Side-chain changes in a minibinder against a ParE-like toxin domain

This site asks a binder to cover greasy and aromatic side chains while dealing with the charges around them: arginine and lysine on one helix, aspartates on another helix and on a strand. The target is a type II toxin-antitoxin system ParE-like toxin domain-containing protein from Nitrososphaerota incertae sedis. All structures and binding outcomes here are computed, and none has been measured.

Target sequence: MWDADFDNLFRRQYKRLDSQLQKRVDDAVAEIVGSEDPTKLGEQKRGHLKHFYAYDLGRQYRIIYNISYNTKTIIFSNVGSHKQVYGKD

Starting 63-residue binder: SGPLGLTAREARELQRLIRKVLKKYPGEGLTAREIARHIREEYHFPAKSAQVSYQQLKMDAAQ

The predicted pose of the binder on its target:
């Protein structure tokens, strides 16, 4: 089992989700943390975001996470719609 | 069993123990790993760091 670290932005975004999406996030977190290879559960980002993965939650929502191998920790950075996750600018 | 291998009863108990540790060691800035260690050593609940982190996420969202 991987350790889990939830960034402050992730925590705020999680709190604002409806209960159905929160349940989907809960299940996704459990799947990612319990996986042998969490890179297989998400789509790898490109460019300067290439260390991040996107887990599809459906409803055009996704979890953005990174893997710290030296601390065996999954770092959960963002959760939200495509615009909320990628279109911050 | 439930998320991260905890039943609903175990999750409620873990949340209670997290609060006890934080109250006992106020202002120390404990990490989830340190909280889990205190819980294992002082209350004999087999807490894992990921379970503590997850329960803290849930506790924060419930406020």
């Amino acid at each position: 089992m991987w350790d889990a670290d939830f960034d402050n932005l992730f925590r705020r975004q999680y709190k604002r989700l409806d209960s159905q999406l929160q349940k989907r996030v809960d299940d996704a977190v459990a799947e990612i943390v319990g996986s042998e290879d969490p890179t297989k559960l998400g789509e790898q980002k490109r460019g300067h975001l290439k260390h991040f993965y996107a887990y599809d939650l459906g409803r055009q929502y996704r979890i953005i996470y990174n893997i710290s191998y030296n601390t065996k920790t999954i770092i959960f950075s963002n959760v939200g719609s495509h615009k909320q996750v990628y279109g911050k600018d | 069993s439930g998320p991260l291998g905890l039943t609903a009863r175990e999750a409620r108990e873990l949340q209670r123990l997290i609060r006890k540790v934080l109250k006992k060691y106020p202002g120390e800035g404990l990490t989830a790993r340190e909280i889990a260690r205190h819980i294992r050593e002082e209350y004999h609940f087999p807490a894992k760091s990921a379970q503590v982190s997850y329960q803290q996420l849930k506790m924060d969202a419930a406020q």

The binder mainly uses its third helix, which lies against the target's strand around Ala4 and the helices carrying Tyr14 and Asp26. Each design is made from the best one so far, the baseline, and compared with it.

D60E lengthens the binder's Asp60, a third-helix residue that only grazes target Arg11 and Lys15. If this change is made, the binder is predicted to bind better. Glu60 rests against Arg11 and forms a salt bridge with it, probably because the extra methylene brings the carboxylate within reach. D60E joins the baseline.

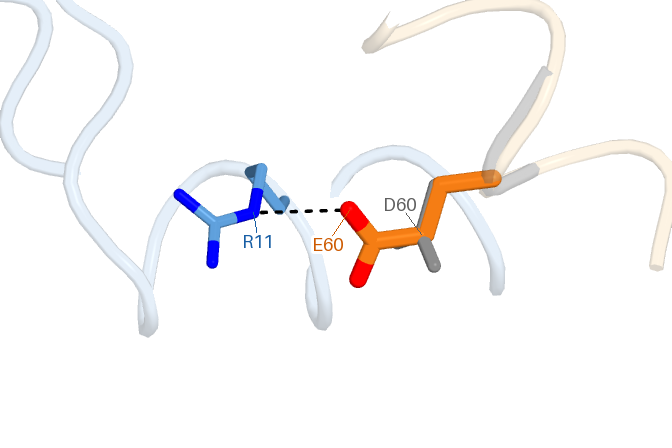
D60E beside target Arg11, with the old side chain gray, the new one orange and target residues blue. Each close-up shows one of several predicted models, with close polar atoms joined by dashes; some don't hold up in repeat predictions, and the text doesn't count them.

E60M replaces that glutamate, salt-bridged to target Arg11, with a flexible, neutral side chain. Following the change, predicted binding is greatly reduced. Met60 still lies against Arg11, but the charge pair is gone and binder Ala61 loses contact with target Lys15. Methionine seems to offer too little in exchange, and Glu60 stays.

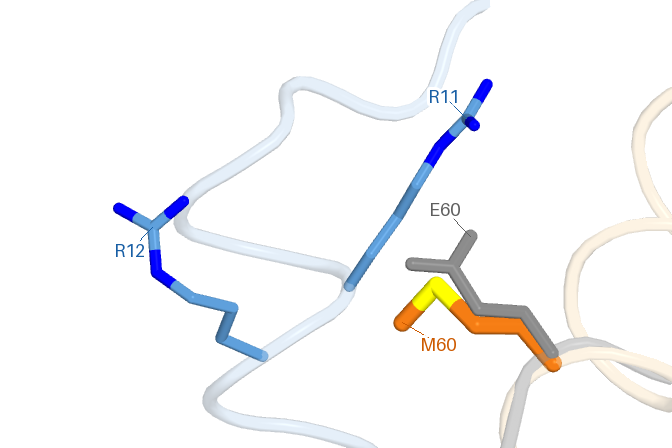
E60M beside target Arg11 and Arg12.

K58M changes the binder's Lys58, on the same helix, which lies against target Tyr14 and Asp26, hydrogen bonding to the first and forming a salt bridge with the second. What this does, basically, is cut predicted binding sharply. Met58 keeps only the packing against Tyr14, and binder Leu4 loses touch with target Met1. The missing amino group is the likely cause, and Lys58 is kept.

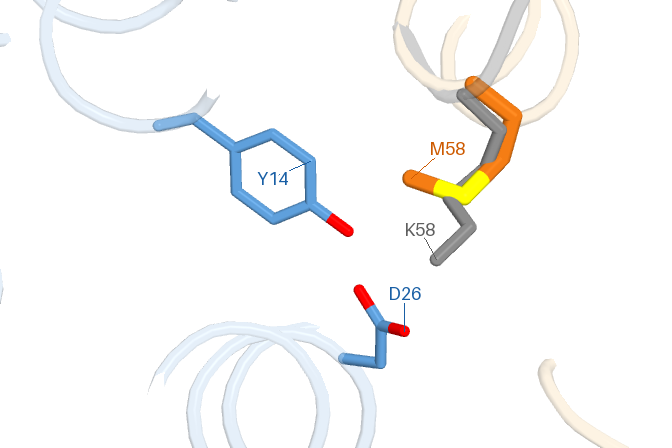
K58M with target Tyr14 and Asp26.

K48H alters the loop just before the third helix, where binder Lys48 only brushes target Met1. With histidine there, the binder is expected to bind about equally well. His48 contacts target Met1 and Asp3, and binder Ser49 gains a hydrogen bond to Asp3. These additions bring no clear benefit, so the baseline stands.

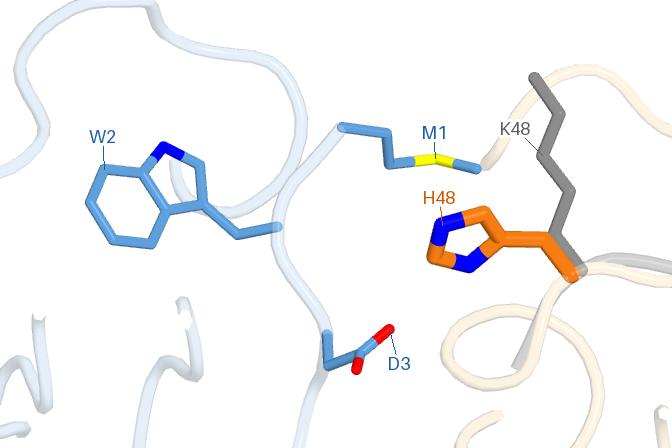
K48H near target Met1, Trp2 and Asp3.

E60Y trades the binder's Glu60, with its salt bridge to target Arg11, for an aromatic ring. Following this swap, predicted binding is enhanced. Tyr60 lies against target Arg11, Arg12 and Lys15. A broad ring suits long, positively charged side chains, and this wider coverage may repay the lost salt bridge where methionine could not. Tyr60 is carried forward.

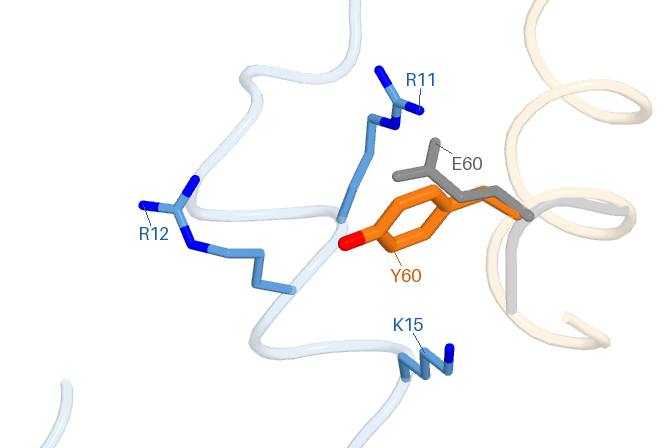
E60Y with target Arg11, Arg12 and Lys15.

A61I enlarges the binder's Ala61, which sits near the end of the third helix against target Tyr14 and Lys15. In effect, it lowers predicted binding drastically. The complex can no longer be modelled with confidence, which suggests there is no room for a branched side chain. Ala61 stays.

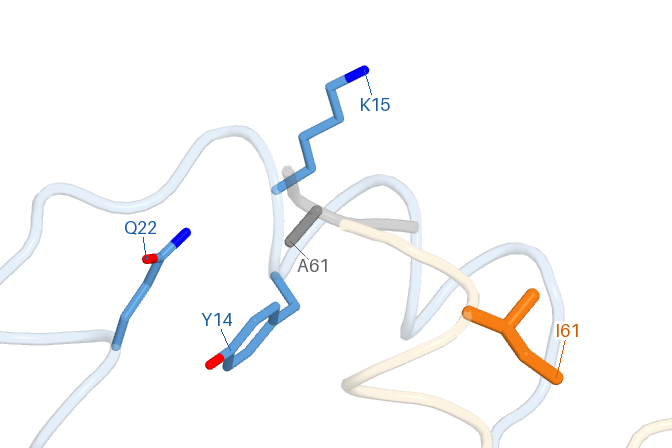
A61I laid onto the earlier design's pose, with target Tyr14, Lys15 and Gln22.

L4K puts a charge in the binder's N-terminal loop, where Leu4 nestles against target Met1, Ala30 and Val33. If it is made, the binder is predicted to bind far worse. No reliable binding arrangement emerges, plausibly because this nonpolar patch cannot compensate lysine for the water it would shed. Leu4 is retained.

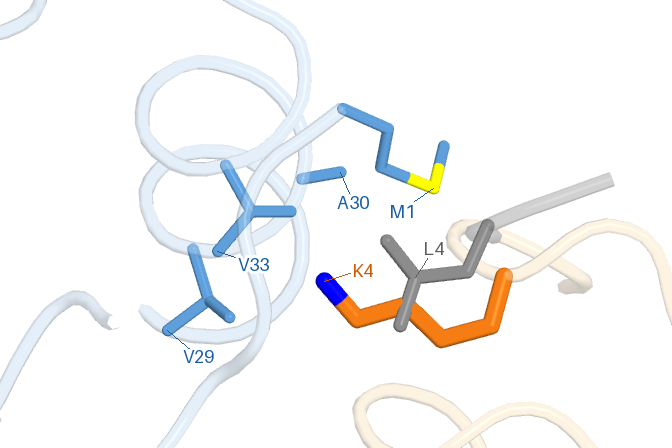
L4K with target Met1, Val29, Ala30 and Val33.

S53L replaces the binder's Ser53, a third-helix residue that touches target Ala4 and Phe6 and hydrogen bonds to the Ala4 backbone. After this change, computed binding falls steeply, and the binder's placement becomes uncertain. Leucine cannot make that side-chain hydrogen bond and probably crowds the strand too. The change is dropped.

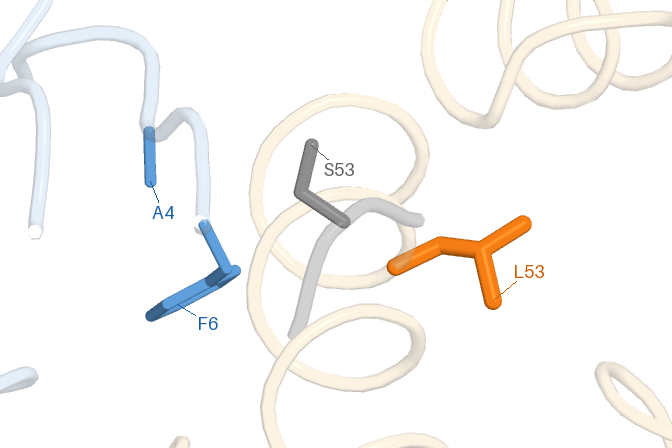
S53L superimposed on the earlier design's pose, with target Ala4 and Phe6.

S53Y swaps the same serine, bonded to the target's Ala4 backbone, for another hydroxyl-bearing residue. What it does is weaken predicted binding severely. There is no trustworthy model of its contacts, but a hydroxyl at the far end of a ring is presumably no substitute for one close to the helix. Ser53 remains.

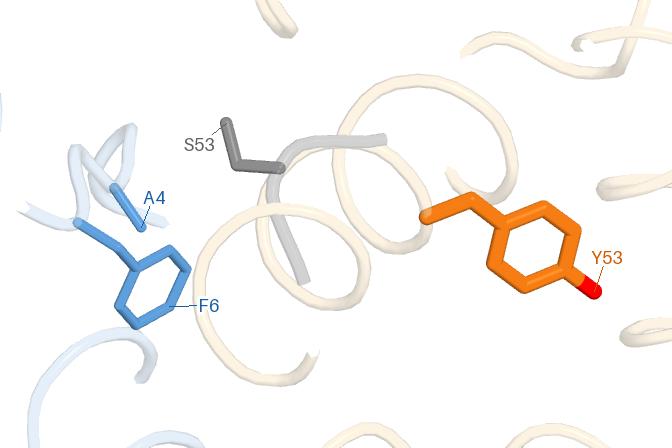
S53Y laid onto the earlier design's pose, with target Ala4 and Phe6.

L57Y changes the middle of the binder's third helix, where Leu57 sits among target Phe6, Phe10, Arg11 and Tyr14. With tyrosine there, the binder is expected to bind much worse. It finds no convincing fit, perhaps because the largely aromatic pocket cannot take a longer, rigid side chain with a polar tip. Leu57 stays.

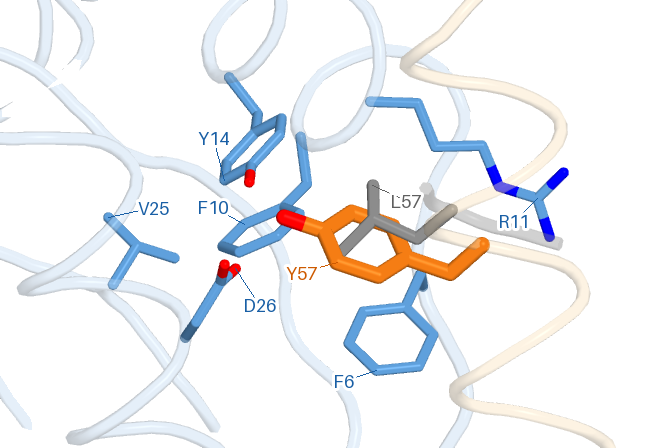
L57Y with target Phe6, Phe10, Arg11, Tyr14, Val25 and Asp26.

Y54F removes the hydroxyl from the binder's Tyr54, a third-helix residue that leans on target Asp26 and hydrogen bonds to it. Following the change, predicted binding improves. Phe54 keeps the contact without the hydrogen bond. One possibility is that burying the hydroxyl costs more than the bond returns, especially with binder Lys58 already paired to Asp26. Phe54 joins the baseline.

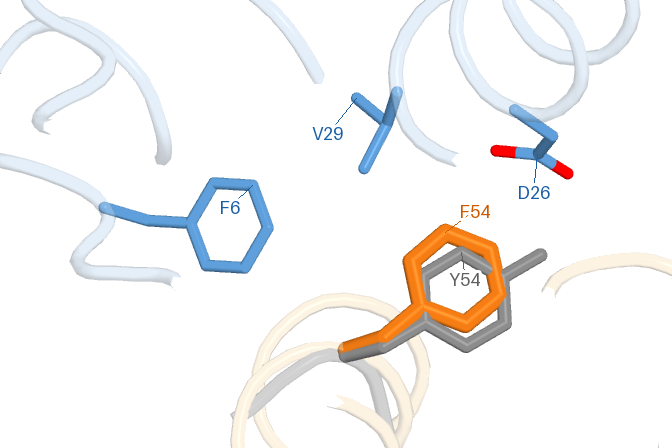
Y54F with target Phe6, Asp26 and Val29.

K48M neutralizes the binder's loop residue Lys48, which in the current baseline rests against target Met1. The net effect is a large loss of predicted binding, with no dependable model of the complex. The contacts do not explain this, although the earlier tolerance of histidine may mean the position prefers something polar. Lys48 is kept.

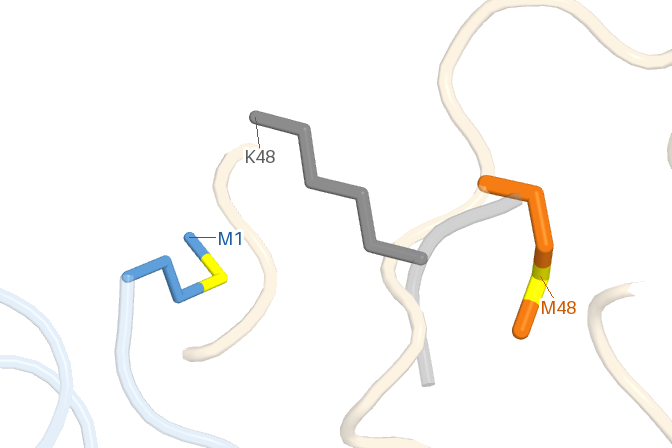
K48M superimposed on the earlier design's pose, with target Met1.

F54L exchanges the binder's Phe54 ring, lying on target Asp26, for a smaller aliphatic group. If this is done, the binder is predicted to bind about as well. Leu54 only skims target Phe6, Asp26 and Val29. Binder Pro3 picks up a contact with Asp26, while binder Ala50 loses target Asp3 and binder Lys58 loses its hydrogen bond to target Tyr14. A ring appears optional here, but the baseline keeps Phe54.

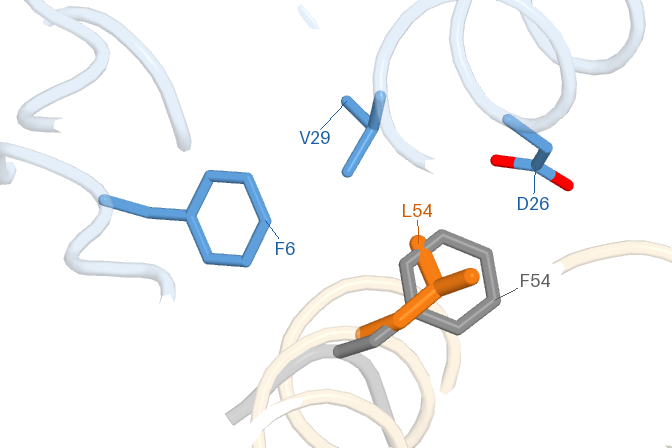
F54L with target Phe6, Asp26 and Val29.

A61F introduces a ring where binder Ala61 meets target Tyr14 and Lys15. Following this change, computed binding is greatly reduced, and the binder cannot be placed reliably. Together with the isoleucine result, that points to a tight space at this end of the helix. Ala61 stays.

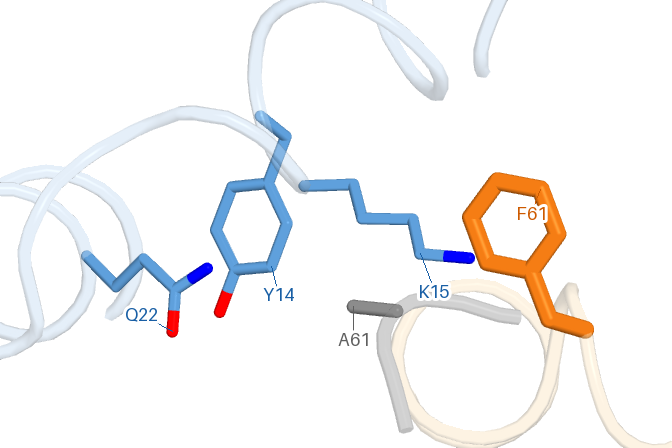
A61F laid onto the earlier design's pose, with target Tyr14, Lys15 and Gln22.

Y60T shortens the binder's Tyr60, which spans target Arg11, Arg12 and Lys15. What this does, basically, is reduce predicted binding. Thr60 makes only glancing contact with Lys15 and, like the original aspartate, seems too short to engage the basic patch. Tyr60 is retained.

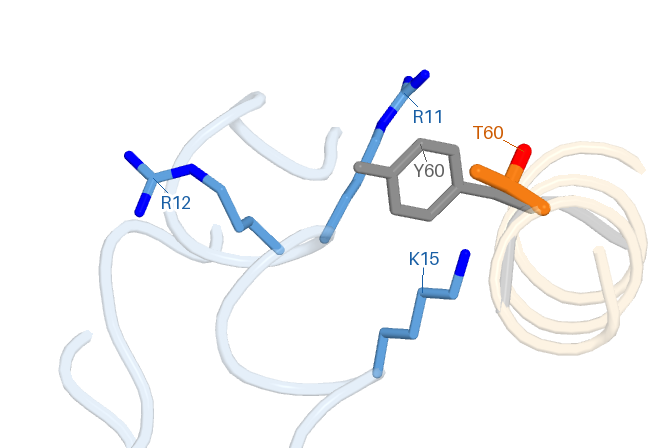
Y60T with target Arg11, Arg12 and Lys15.

S49A takes the hydroxyl off binder Ser49, which starts the third helix and scarcely reaches target Asp3. If it is made, the binder is expected to bind about equally well. Ala49 is just as peripheral, and binder Ser53 loses its packing against target Ala4. The hydroxyl at position 49 apparently contributes little, and the baseline is unchanged.

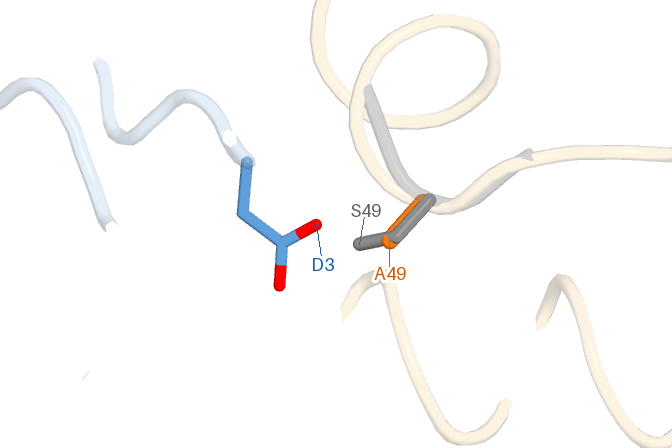
S49A beside target Asp3.

S49Y puts a large ring in place of the same serine, at the fringe of target Asp3. After this change, predicted binding drops sharply. Yet Tyr49 contacts Asp3 and hydrogen bonds to target Asp5, and binder Phe54 gains contact with target Phe6. Binder Ser53 loses its packing against target Ala4, but that also happens with alanine, so the contacts do not account for the drop. Ser49 stays.

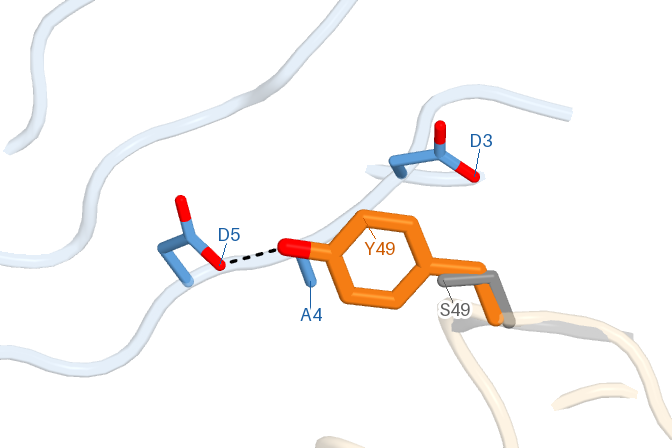
S49Y with target Asp3, Ala4 and Asp5.

K58F substitutes a ring for binder Lys58, the partner of target Tyr14 and Asp26. In effect, it reduces predicted binding by a wide margin. Phe58 touches both residues but makes neither the hydrogen bond nor the salt bridge. As with methionine, packing seems unable to replace those polar interactions, and Lys58 is kept.

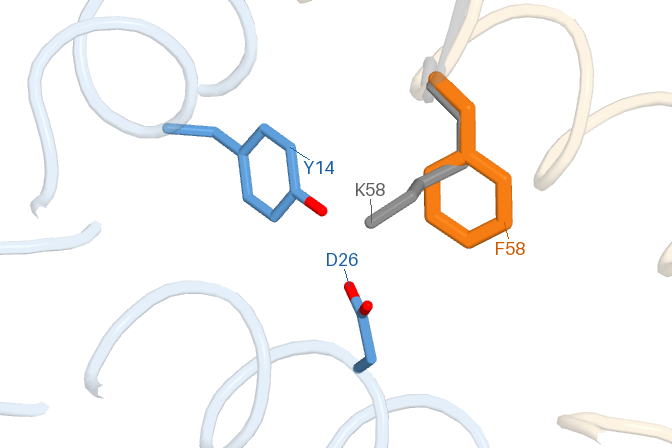
K58F with target Tyr14 and Asp26.

The best design overall is Y54F/D60Y relative to the start, and it is predicted to bind far better than the starting binder, with a confidently modelled interface.

Its sequence: SGPLGLTAREARELQRLIRKVLKKYPGEGLTAREIARHIREEYHFPAKSAQVSFQQLKMYAAQ

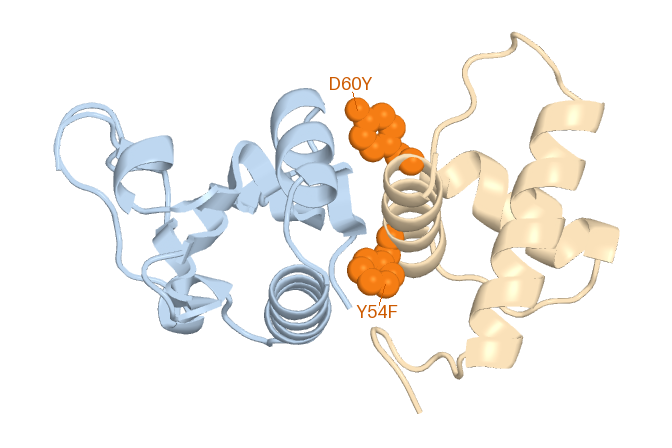
The whole final complex, with the target pale blue, the binder pale orange and the side chains changed by Y54F/D60Y as orange spheres.

For this target, the predictions favor a closely fitted helix with nonpolar anchors: binder Leu57 in the pocket of target Phe6, Phe10 and Tyr14, supported by the loop residue Leu4 on target Met1, Ala30 and Val33. They favor small residues where the helix appears to run closest, with Ser53 bonding to the target's Ala4 backbone and Ala61 against target Tyr14 and Lys15. Around target Asp26, the preferred pairing is a lysine at binder position 58 and a nonpolar side chain, phenylalanine or leucine, at 54. The target's Arg11, Arg12 and Lys15 are best served by tyrosine at binder position 60, while glutamate there also improves on aspartate. Binder Arg33, Ala50 and Gln63 make contacts too, but no design tests them.

The predictions argue against bulk at binder positions 49, 53 and 61, lysine at 4, tyrosine at 57, a nonpolar replacement at 58, methionine at 48 or 60, and a short side chain at 60. They also give no reason to chase extra contacts at the rim near target Asp3, where adding them brings no gain in predicted binding.